Biochemist: The target is a fimbrial protein from Pantoea: MFSKATTLSSLLCGLLLGCLFARDAVAGDPSDRARVTVEGRILDTPCTIDPGSQEQTIRMGATPVGIIARDGAGQPVPFTVRLRDCVLQRFDRRLPDWQGLSITFDGVSDGEDFATKGAAGGVALRISDADGHRAVPGKRLPGMQLVQGDQALAFTLQLVSNHQPLVKGDYHAVIHFGISYF

The starting nanobody is: QVQLQESGGGLVQPGGSLRLSCAASGDDPILFVMGWYRQAPGHQRELVAVKYSGGGAIYTESVKGRFTISRDNARKMVYLQMNSLKPEDTAVYYCNAMGIDRRGKNGGVEQYWGQGTQVTVSS

Structure prediction before any mutation:
């Protein structure tokens, strides 16, 4: 009887196709996270970046859309990048001591700010250093003095209007940084 | 621990001016941000202006061009010059500062708040 064999084949194909379609669920995209990632070189670096600063998640919390509409921005949220065990003397003793550092934050740009992903619209993320300089994606911030021992670099993260229509929803961004010593 | 003390609030007519001052005292983390927030009755606290120790400033849109924030880092003072005051500016104004913990090991950034000073704009 050909109909029984055909029915079994159709059920098996349907189950396999259903399993394949069920496997396309999105994973690994956290809706309420921000991340800062650290990369460096190991050959001649005066400092170790603290493990807690190498990957950190900044939770911005909920910002009412009316705050962004009224003020153009939410309140600044502080975060740090911590350096440990800094030694100003070079490995090569003929070279002068380390003088300073500069930090670059990089990610997807939205003008001079960082773009967000997710359902929210009309917003971007602004990073400022402790002196108030805006971190433009991929651009080096002004150099700062390197300190012997432990040092914390302080920043603020702010949700800002990008002057596009505001849309409520979740957002996230992945922002990387690099430190150059001189 | 840092203590913040505000001064300069009061009653003023529309179109008038006030200058708020805030002094930081106590054990001294590096205060990399100082500024002003305000809260009117029945409203959430809102940002007014902040000044970074290196000179950068942020203003909320409703005060741009009317308010000027300035700062004396050596004296740990922040000032808010408020011109062309409107009834909508009526609120309690709070000084805020962000500092790096002197010990540098655990928290990183600390925030400090003043007690608030009343600003009233009415005829």
């Amino acid at each position: 009887m050909f109909s029984k064999a055909t029915t079994l084949s159709s059920l098996l194909c349907g189950l396999l196709l259903g399993c394949l379609f069920a496997r396309d669920a999105v994973a690994g995209d956290p809706s309420d996270r921000a991340r800062v990632t650290v990369e460096g070189r190991i050959l001649d670096t005066p400092c170790t970046i603290d493990p807690g600063s190498q990957e950190q998640t900044i939770r911005m919390g909920a910002t009412p859309v009316g705050i962004i509409a009224r003020d153009g921005a939410g309140q600044p949220v502080p975060f740090t990048v911590r350096l440990r065990d800094c030694v100003l003397q070079r490995f090569d003793r003929r070279l002068p001591d380390w003088q300073g550092l500069s930090i670059t934050f990089d990610g997807v740009s939205d003008g001079e700010d960082f773009a967000t992903k997710g359902a929210a619209g009309g917003v971007a993320l602004r990073i400022s250093d402790a002196d108030g300089h805006r971190a433009v994606p991929g651009k080096r911030l002004p150099g700062m003095q390197l300190v012997q021992g432990d040092q914390a670099l302080a920043f603020t993260l702010q949700l800002v209007s990008n002057h596009q229509p505001l849309v409520k929803g979740d957002y996230h961004a992945v922002i990387h940084f690099g430190i150059s010593y001189f | 621990q840092v203590q913040l003390q505000e001064s300069g609030g009061g009653l003023v007519q529309p179109g008038g001016s006030l200058r708020l001052s805030c002094a930081a005292s106590g054990d001294d983390p590096i205060l990399f941000v100082m500024g002003w927030y305000r809260q009117a009755p029945g409203h959430q606290r809102e940002l007014v202006a902040v000044k970074y120790s290196g000179g950068g400033a942020i203003y909320t849109e409703s005060v741009k061009g009317r308010f000027t924030i300035s700062r004396d880092n050596a004296r740990k003072m922040v000032y808010l010059q408020m011109n062309s005051l409107k009834p909508e500016d009526t609120a309690v104004y709070y000084c805020n500062a962000m500092g790096i913990d002197r010990r540098g090991k655990n928290g990183g950034v600390e925030q400090y708040w003043g007690q608030g000073t009343q600003v009233t704009v009415s005829s």

Structural biologist: The structures and binding effects, however believable, are computed rather than measured.

Biochemist: Numbering each chain sequentially, binder G107 in CDR3 just grazes target R82. What does G107A do?

Structural biologist: Predicted binding is stronger, so this mutant becomes the reference, the best design so far and the basis for further edits. A107 makes a backbone hydrogen bond to R82, perhaps because alanine restricts the loop more than glycine does.

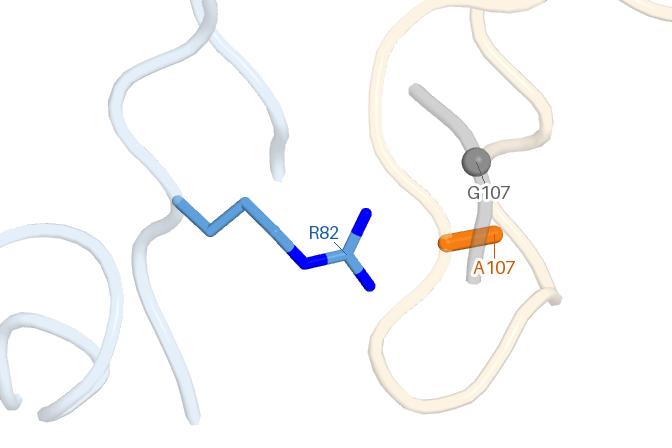
G107A beside target R82, with the old side chain gray, the new one orange and target residues blue. The close-ups each come from a single predicted structure, whose polar contacts are dashed; a bond that most other predictions lack is treated as absent in the text.

Biochemist: Binder I100, also in CDR3, rests against target A152 and A154. What about I100D?

Structural biologist: Computed binding drops sharply, and no reliable pose emerges. Those alanines offer only methyl groups, so burying aspartate there probably strips water from a charge without giving it a partner.

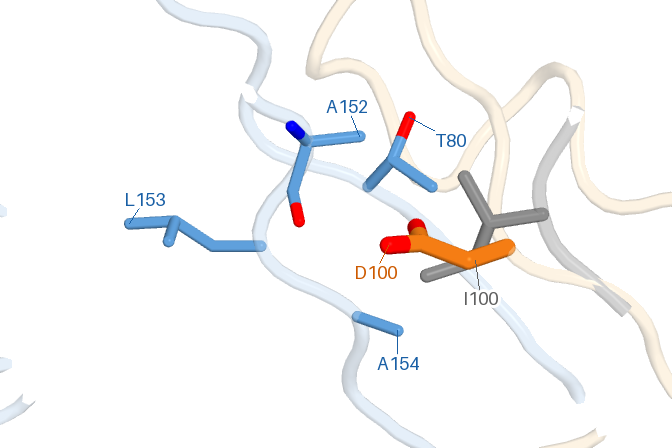
I100D laid onto the earlier pose, with target T80, A152, L153 and A154.

Biochemist: And G54K/K105R? G54 in CDR2 brushes target A130 and D131, while K105 in CDR3 makes backbone hydrogen bonds to target R82 and R84.

Structural biologist: The pair is expected to enhance affinity and joins the reference. K54 lies against D131, while R105 only skims R82. Binder S53 gains a hydrogen bond to D131, and framework T60 and E61 engage target R70. Lysine plausibly suits the acidic D131, but neither edit can be credited alone.

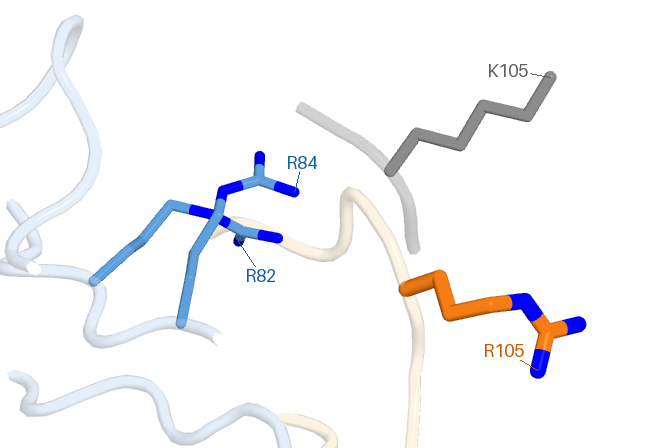
K105R with target R82 and R84.

Biochemist: K54N/I58V changes that lysine on target D131 and a CDR2 isoleucine lightly touching target Q158. What happens?

Structural biologist: By the model, this mutant is far less likely to bind, and its placement is uncertain. Losing the positive charge near D131 may matter, though the shorter side chain at 58 could contribute.

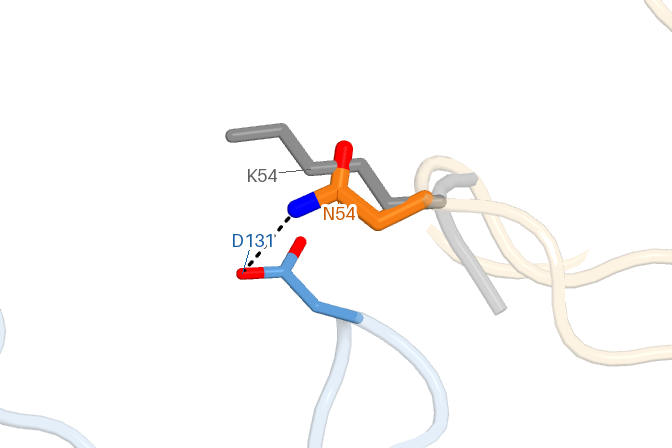
K54N beside target D131.

Biochemist: What about K54H/A107D, at the residues meeting target D131 and R82?

Structural biologist: Predicted binding is much weaker, with no dependable pose. Histidine is mostly neutral and may replace lysine poorly. Aspartate looks complementary to R82, but could disturb the backbone hydrogen bond. The two effects cannot be separated.

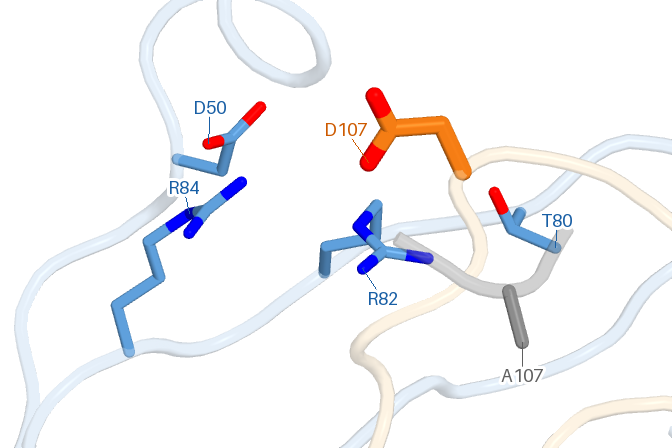
A107D laid onto the earlier pose, with target D50, T80, R82 and R84.

Biochemist: F32 in CDR1 sits on target A130 and A154, and G108 in CDR3 grazes target T80 and R82. How does F32I/G108R fare?

Structural biologist: Computed binding falls steeply, leaving no convincing complex. Isoleucine may not cover the surface the ring does, and the new arginine could repel R82.

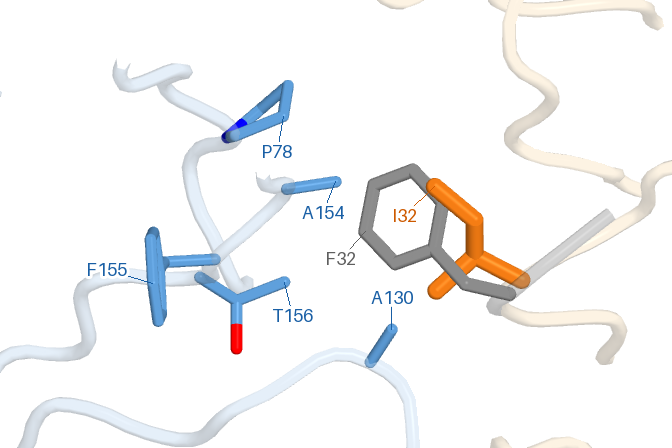
F32I with target P78, A130, A154, F155 and T156.

Biochemist: Y52 in CDR2 lies across target S128, D131, G132 and T156, hydrogen bonding to T156, while binder I58 skims target Q158. What of Y52R/I58L?

Structural biologist: It is expected to reduce affinity greatly. R52 keeps the G132 contact and the T156 hydrogen bond, and L58 only brushes target G74 and Q158. Binder K54 gains a salt bridge to D131, but binder S53 loses its bond there. Losing the ring's broad packing is a likely cause, though the edits are not separated.

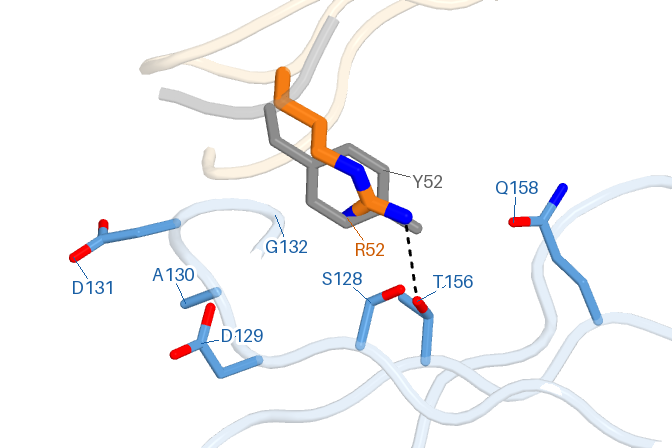
Y52R among target residues including S128, D131, G132 and T156.

Biochemist: G104 in CDR3 is in faint contact with target R82. What does G104E give?

Structural biologist: Weaker predicted binding. The glutamate finds no steady partner, and although binder I100 and R105 gain contacts, framework T60 and E61 let go of target R70. The loop may need glycine's flexibility here.

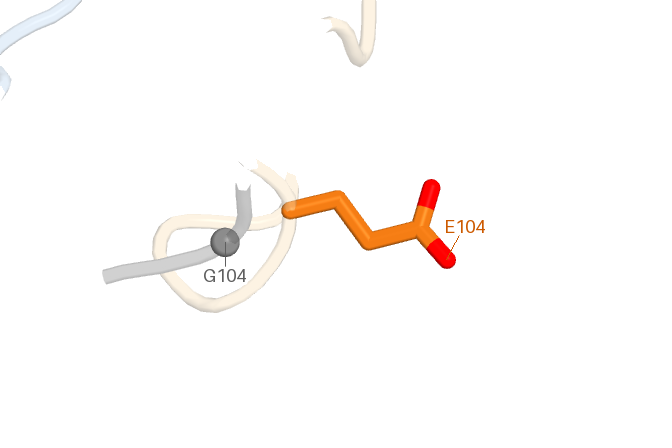
G104E, with no target residue close enough to be drawn.

Biochemist: And G108E, at the glycine grazing target T80 and R82?

Structural biologist: Computed binding goes up, and the edit is carried forward. E108 forms a salt bridge with R82. Binder R102 also pairs backbone to backbone with target A152, and binder R105 settles against target R84. Unlike position 104, this one seems to put the acid within reach of R82.

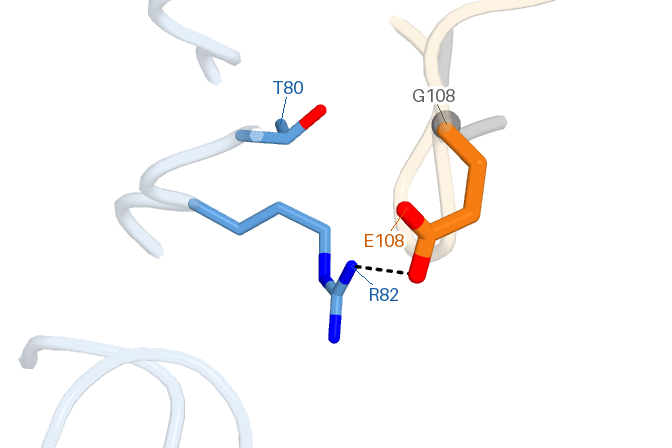
G108E with target T80 and R82.

Biochemist: Binder S53 hydrogen bonds to target D131 and the A130 backbone. Binder R105 now has a backbone hydrogen bond to target R84 and salt bridges to target D85 and D150. What about S53G/R105S?

Structural biologist: The model makes binding much less likely. G53 hardly reaches A130, S105 has no stable contact, and the backbone bond from binder R102 disappears. Removing polar anchors from two loops probably explains it, in unknown shares.

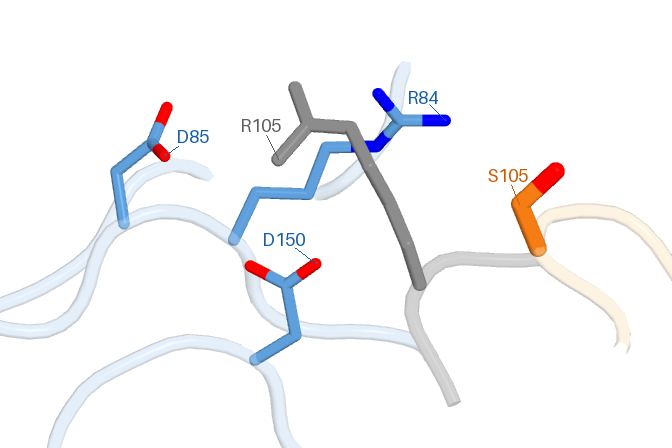
R105S with target R84, D85 and D150.

Biochemist: Binder Y52 covers target S128, D131 and G132 and hydrogen bonds to T156. How does Y52F compare?

Structural biologist: Predicted binding is far weaker. The ring keeps its packing, but the T156 bond goes, as does the bond from binder S53 to D131. The hydroxyl appears to help position CDR2.

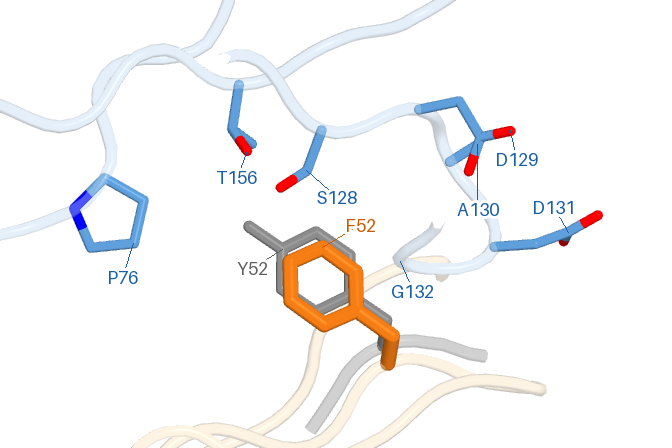
Y52F among target residues including S128, D131, G132 and T156.

Biochemist: What does F32I do alone, replacing the ring on target A130 and A154?

Structural biologist: It is expected to cut affinity sharply, and no trustworthy pose remains. So this edit suffices for a large loss without G108R. A flat ring probably fits over these alanines better than a branched chain.

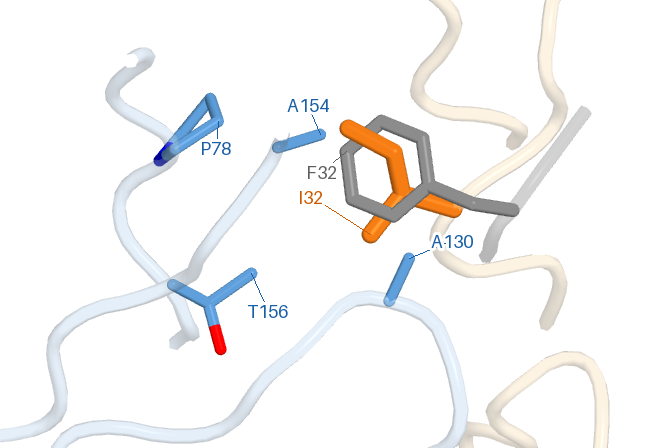
F32I with target P78, A130, A154 and T156.

Biochemist: In CDR3, I100 contacts target T80, A152 and A154, and N106 hydrogen bonds to target R84. And I100V/N106D?

Structural biologist: Computed binding goes down a long way. D106 makes a salt bridge with R84, but V100 scarcely reaches its patch. Lost packing may outweigh the new charge pair, although the aspartate could carry its own cost.

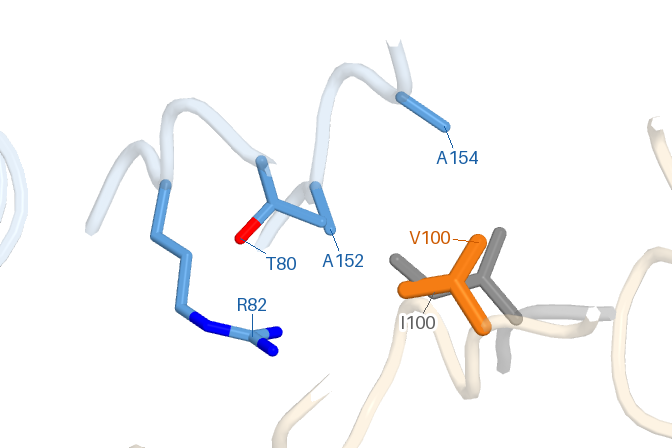
I100V with target T80, R82, A152 and A154.

Biochemist: What about R105P, at the arginine engaging target R84, D85 and D150?

Structural biologist: That mutant is far less likely to bind, by the model. Proline only brushes target R82, R84 and D150, and binder R102 loses its backbone bond. Proline has neither a charge nor a backbone NH, and may also reshape the loop.

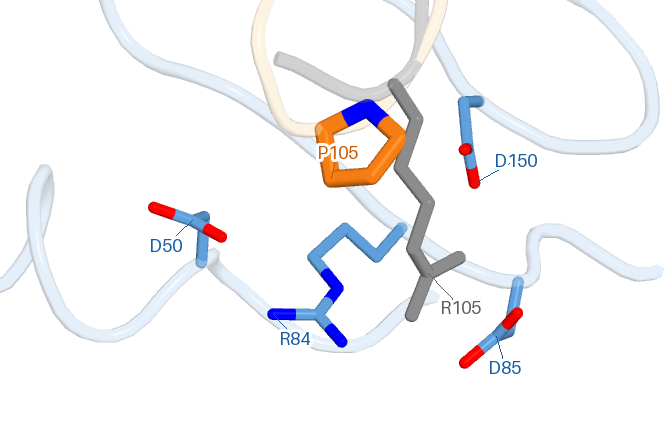
R105P with target D50, R84, D85 and D150.

Biochemist: F32I/S53L changes the ring on target A130 and A154 and the serine bonded to A130 and D131. The result?

Structural biologist: Predicted binding is much weaker, without a credible pose. Leucine cannot make serine's side-chain hydrogen bonds, but F32I alone does comparable harm, so this says little about S53L.

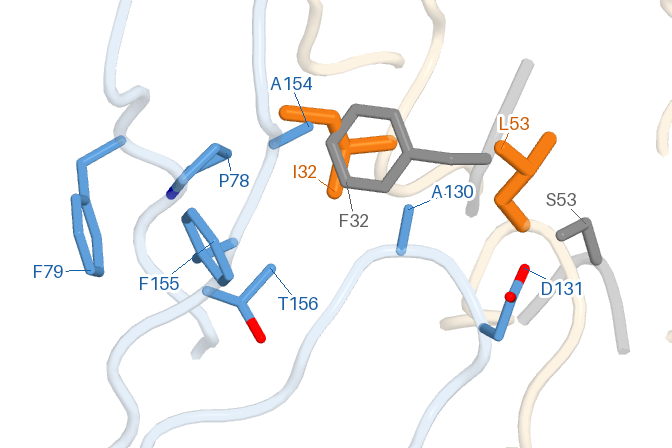
F32I/S53L among target residues including A130, D131 and A154.

Biochemist: V109 in CDR3 leans on target P78. What does V109I do?

Structural biologist: Computed binding drops heavily. I109 touches target F79 and T80 as well as P78, so the contacts do not explain the loss. Crowding is one possibility.

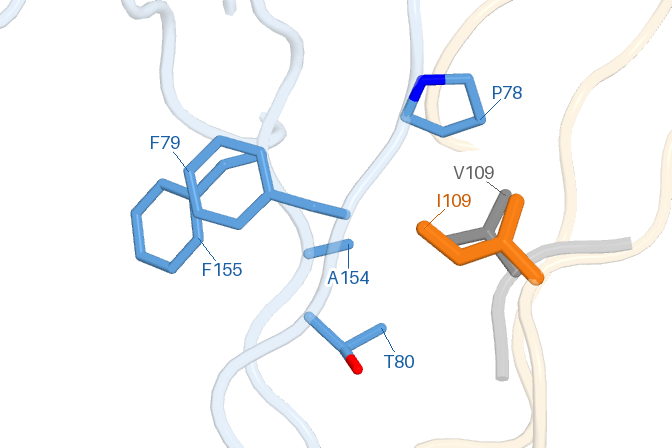
V109I with target P78, F79, T80, A154 and F155.

Biochemist: V33 in CDR1 has no steady target contact, and G56 in CDR2 grazes target D131. How about V33L/G56V?

Structural biologist: It is expected to enhance affinity and becomes the reference. L33 reaches target P76, and V56 rests on target G132. In the framework, L47 meets target Q75, while T60 and E61 regain target R70. The larger nonpolar side chains probably fill gaps, though either edit could be responsible.

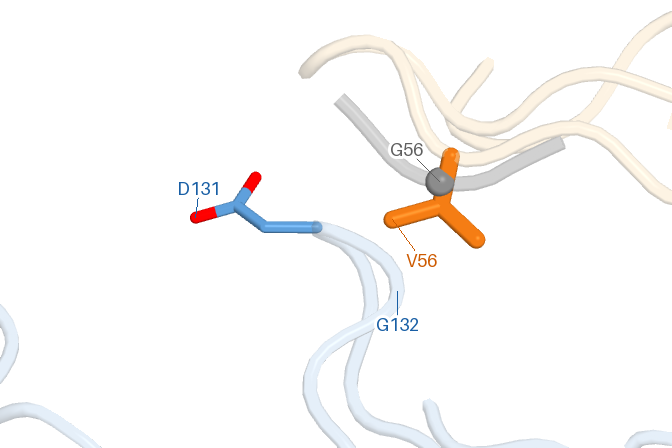
G56V with target D131 and G132.

Biochemist: And L33S, at the leucine now on target P76?

Structural biologist: Binding becomes far less likely in the model, with no settled pose. Small, polar serine presumably loses the proline contact and may loosen the nanobody's own packing.

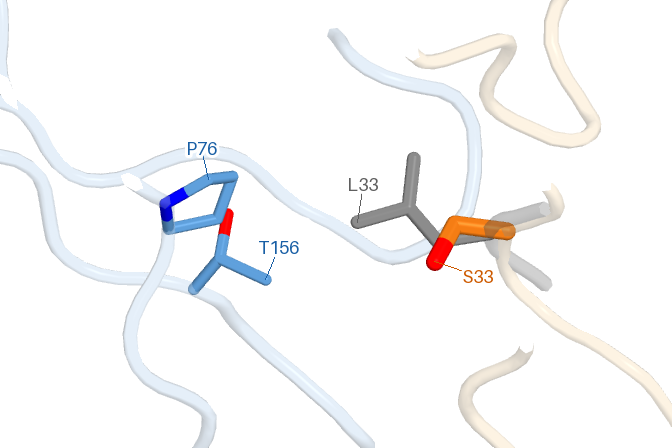
L33S laid onto the earlier pose, with target P76 and T156.

Biochemist: Which design comes out best overall?

Structural biologist: The one carrying V33L/G54K/G56V/K105R/G107A/G108E, with far stronger predicted binding than the start and a confidently modelled interface: QVQLQESGGGLVQPGGSLRLSCAASGDDPILFLMGWYRQAPGHQRELVAVKYSKGVAIYTESVKGRFTISRDNARKMVYLQMNSLKPEDTAVYYCNAMGIDRRGRNAEVEQYWGQGTQVTVSS

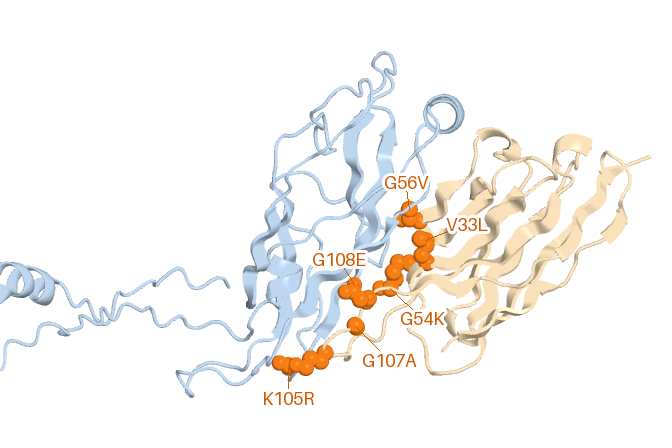
The whole final complex, target pale blue and binder pale orange, with side chains that differ from the start as orange spheres.

Biochemist: So what does this target want from a binder?

Structural biologist: The predictions favor closely fitted nonpolar side chains: F32 over target A130 and A154, I100 over A152 and A154, V109 on P78 and L33 on P76. In CDR2 they favor tyrosine at 52, with its hydrogen bond to target T156, and, less certainly, S53 and K54 beside target D131 and V56 on G132. In CDR3 they favor A107 and E108 at target R82, and R105 reaching target D85 and D150.

They argue against charge at binder position 100, serine at 33, proline at 105 and glutamate at 104. Even conservative swaps deserve caution, since F32I, Y52F and V109I each greatly weaken predicted binding.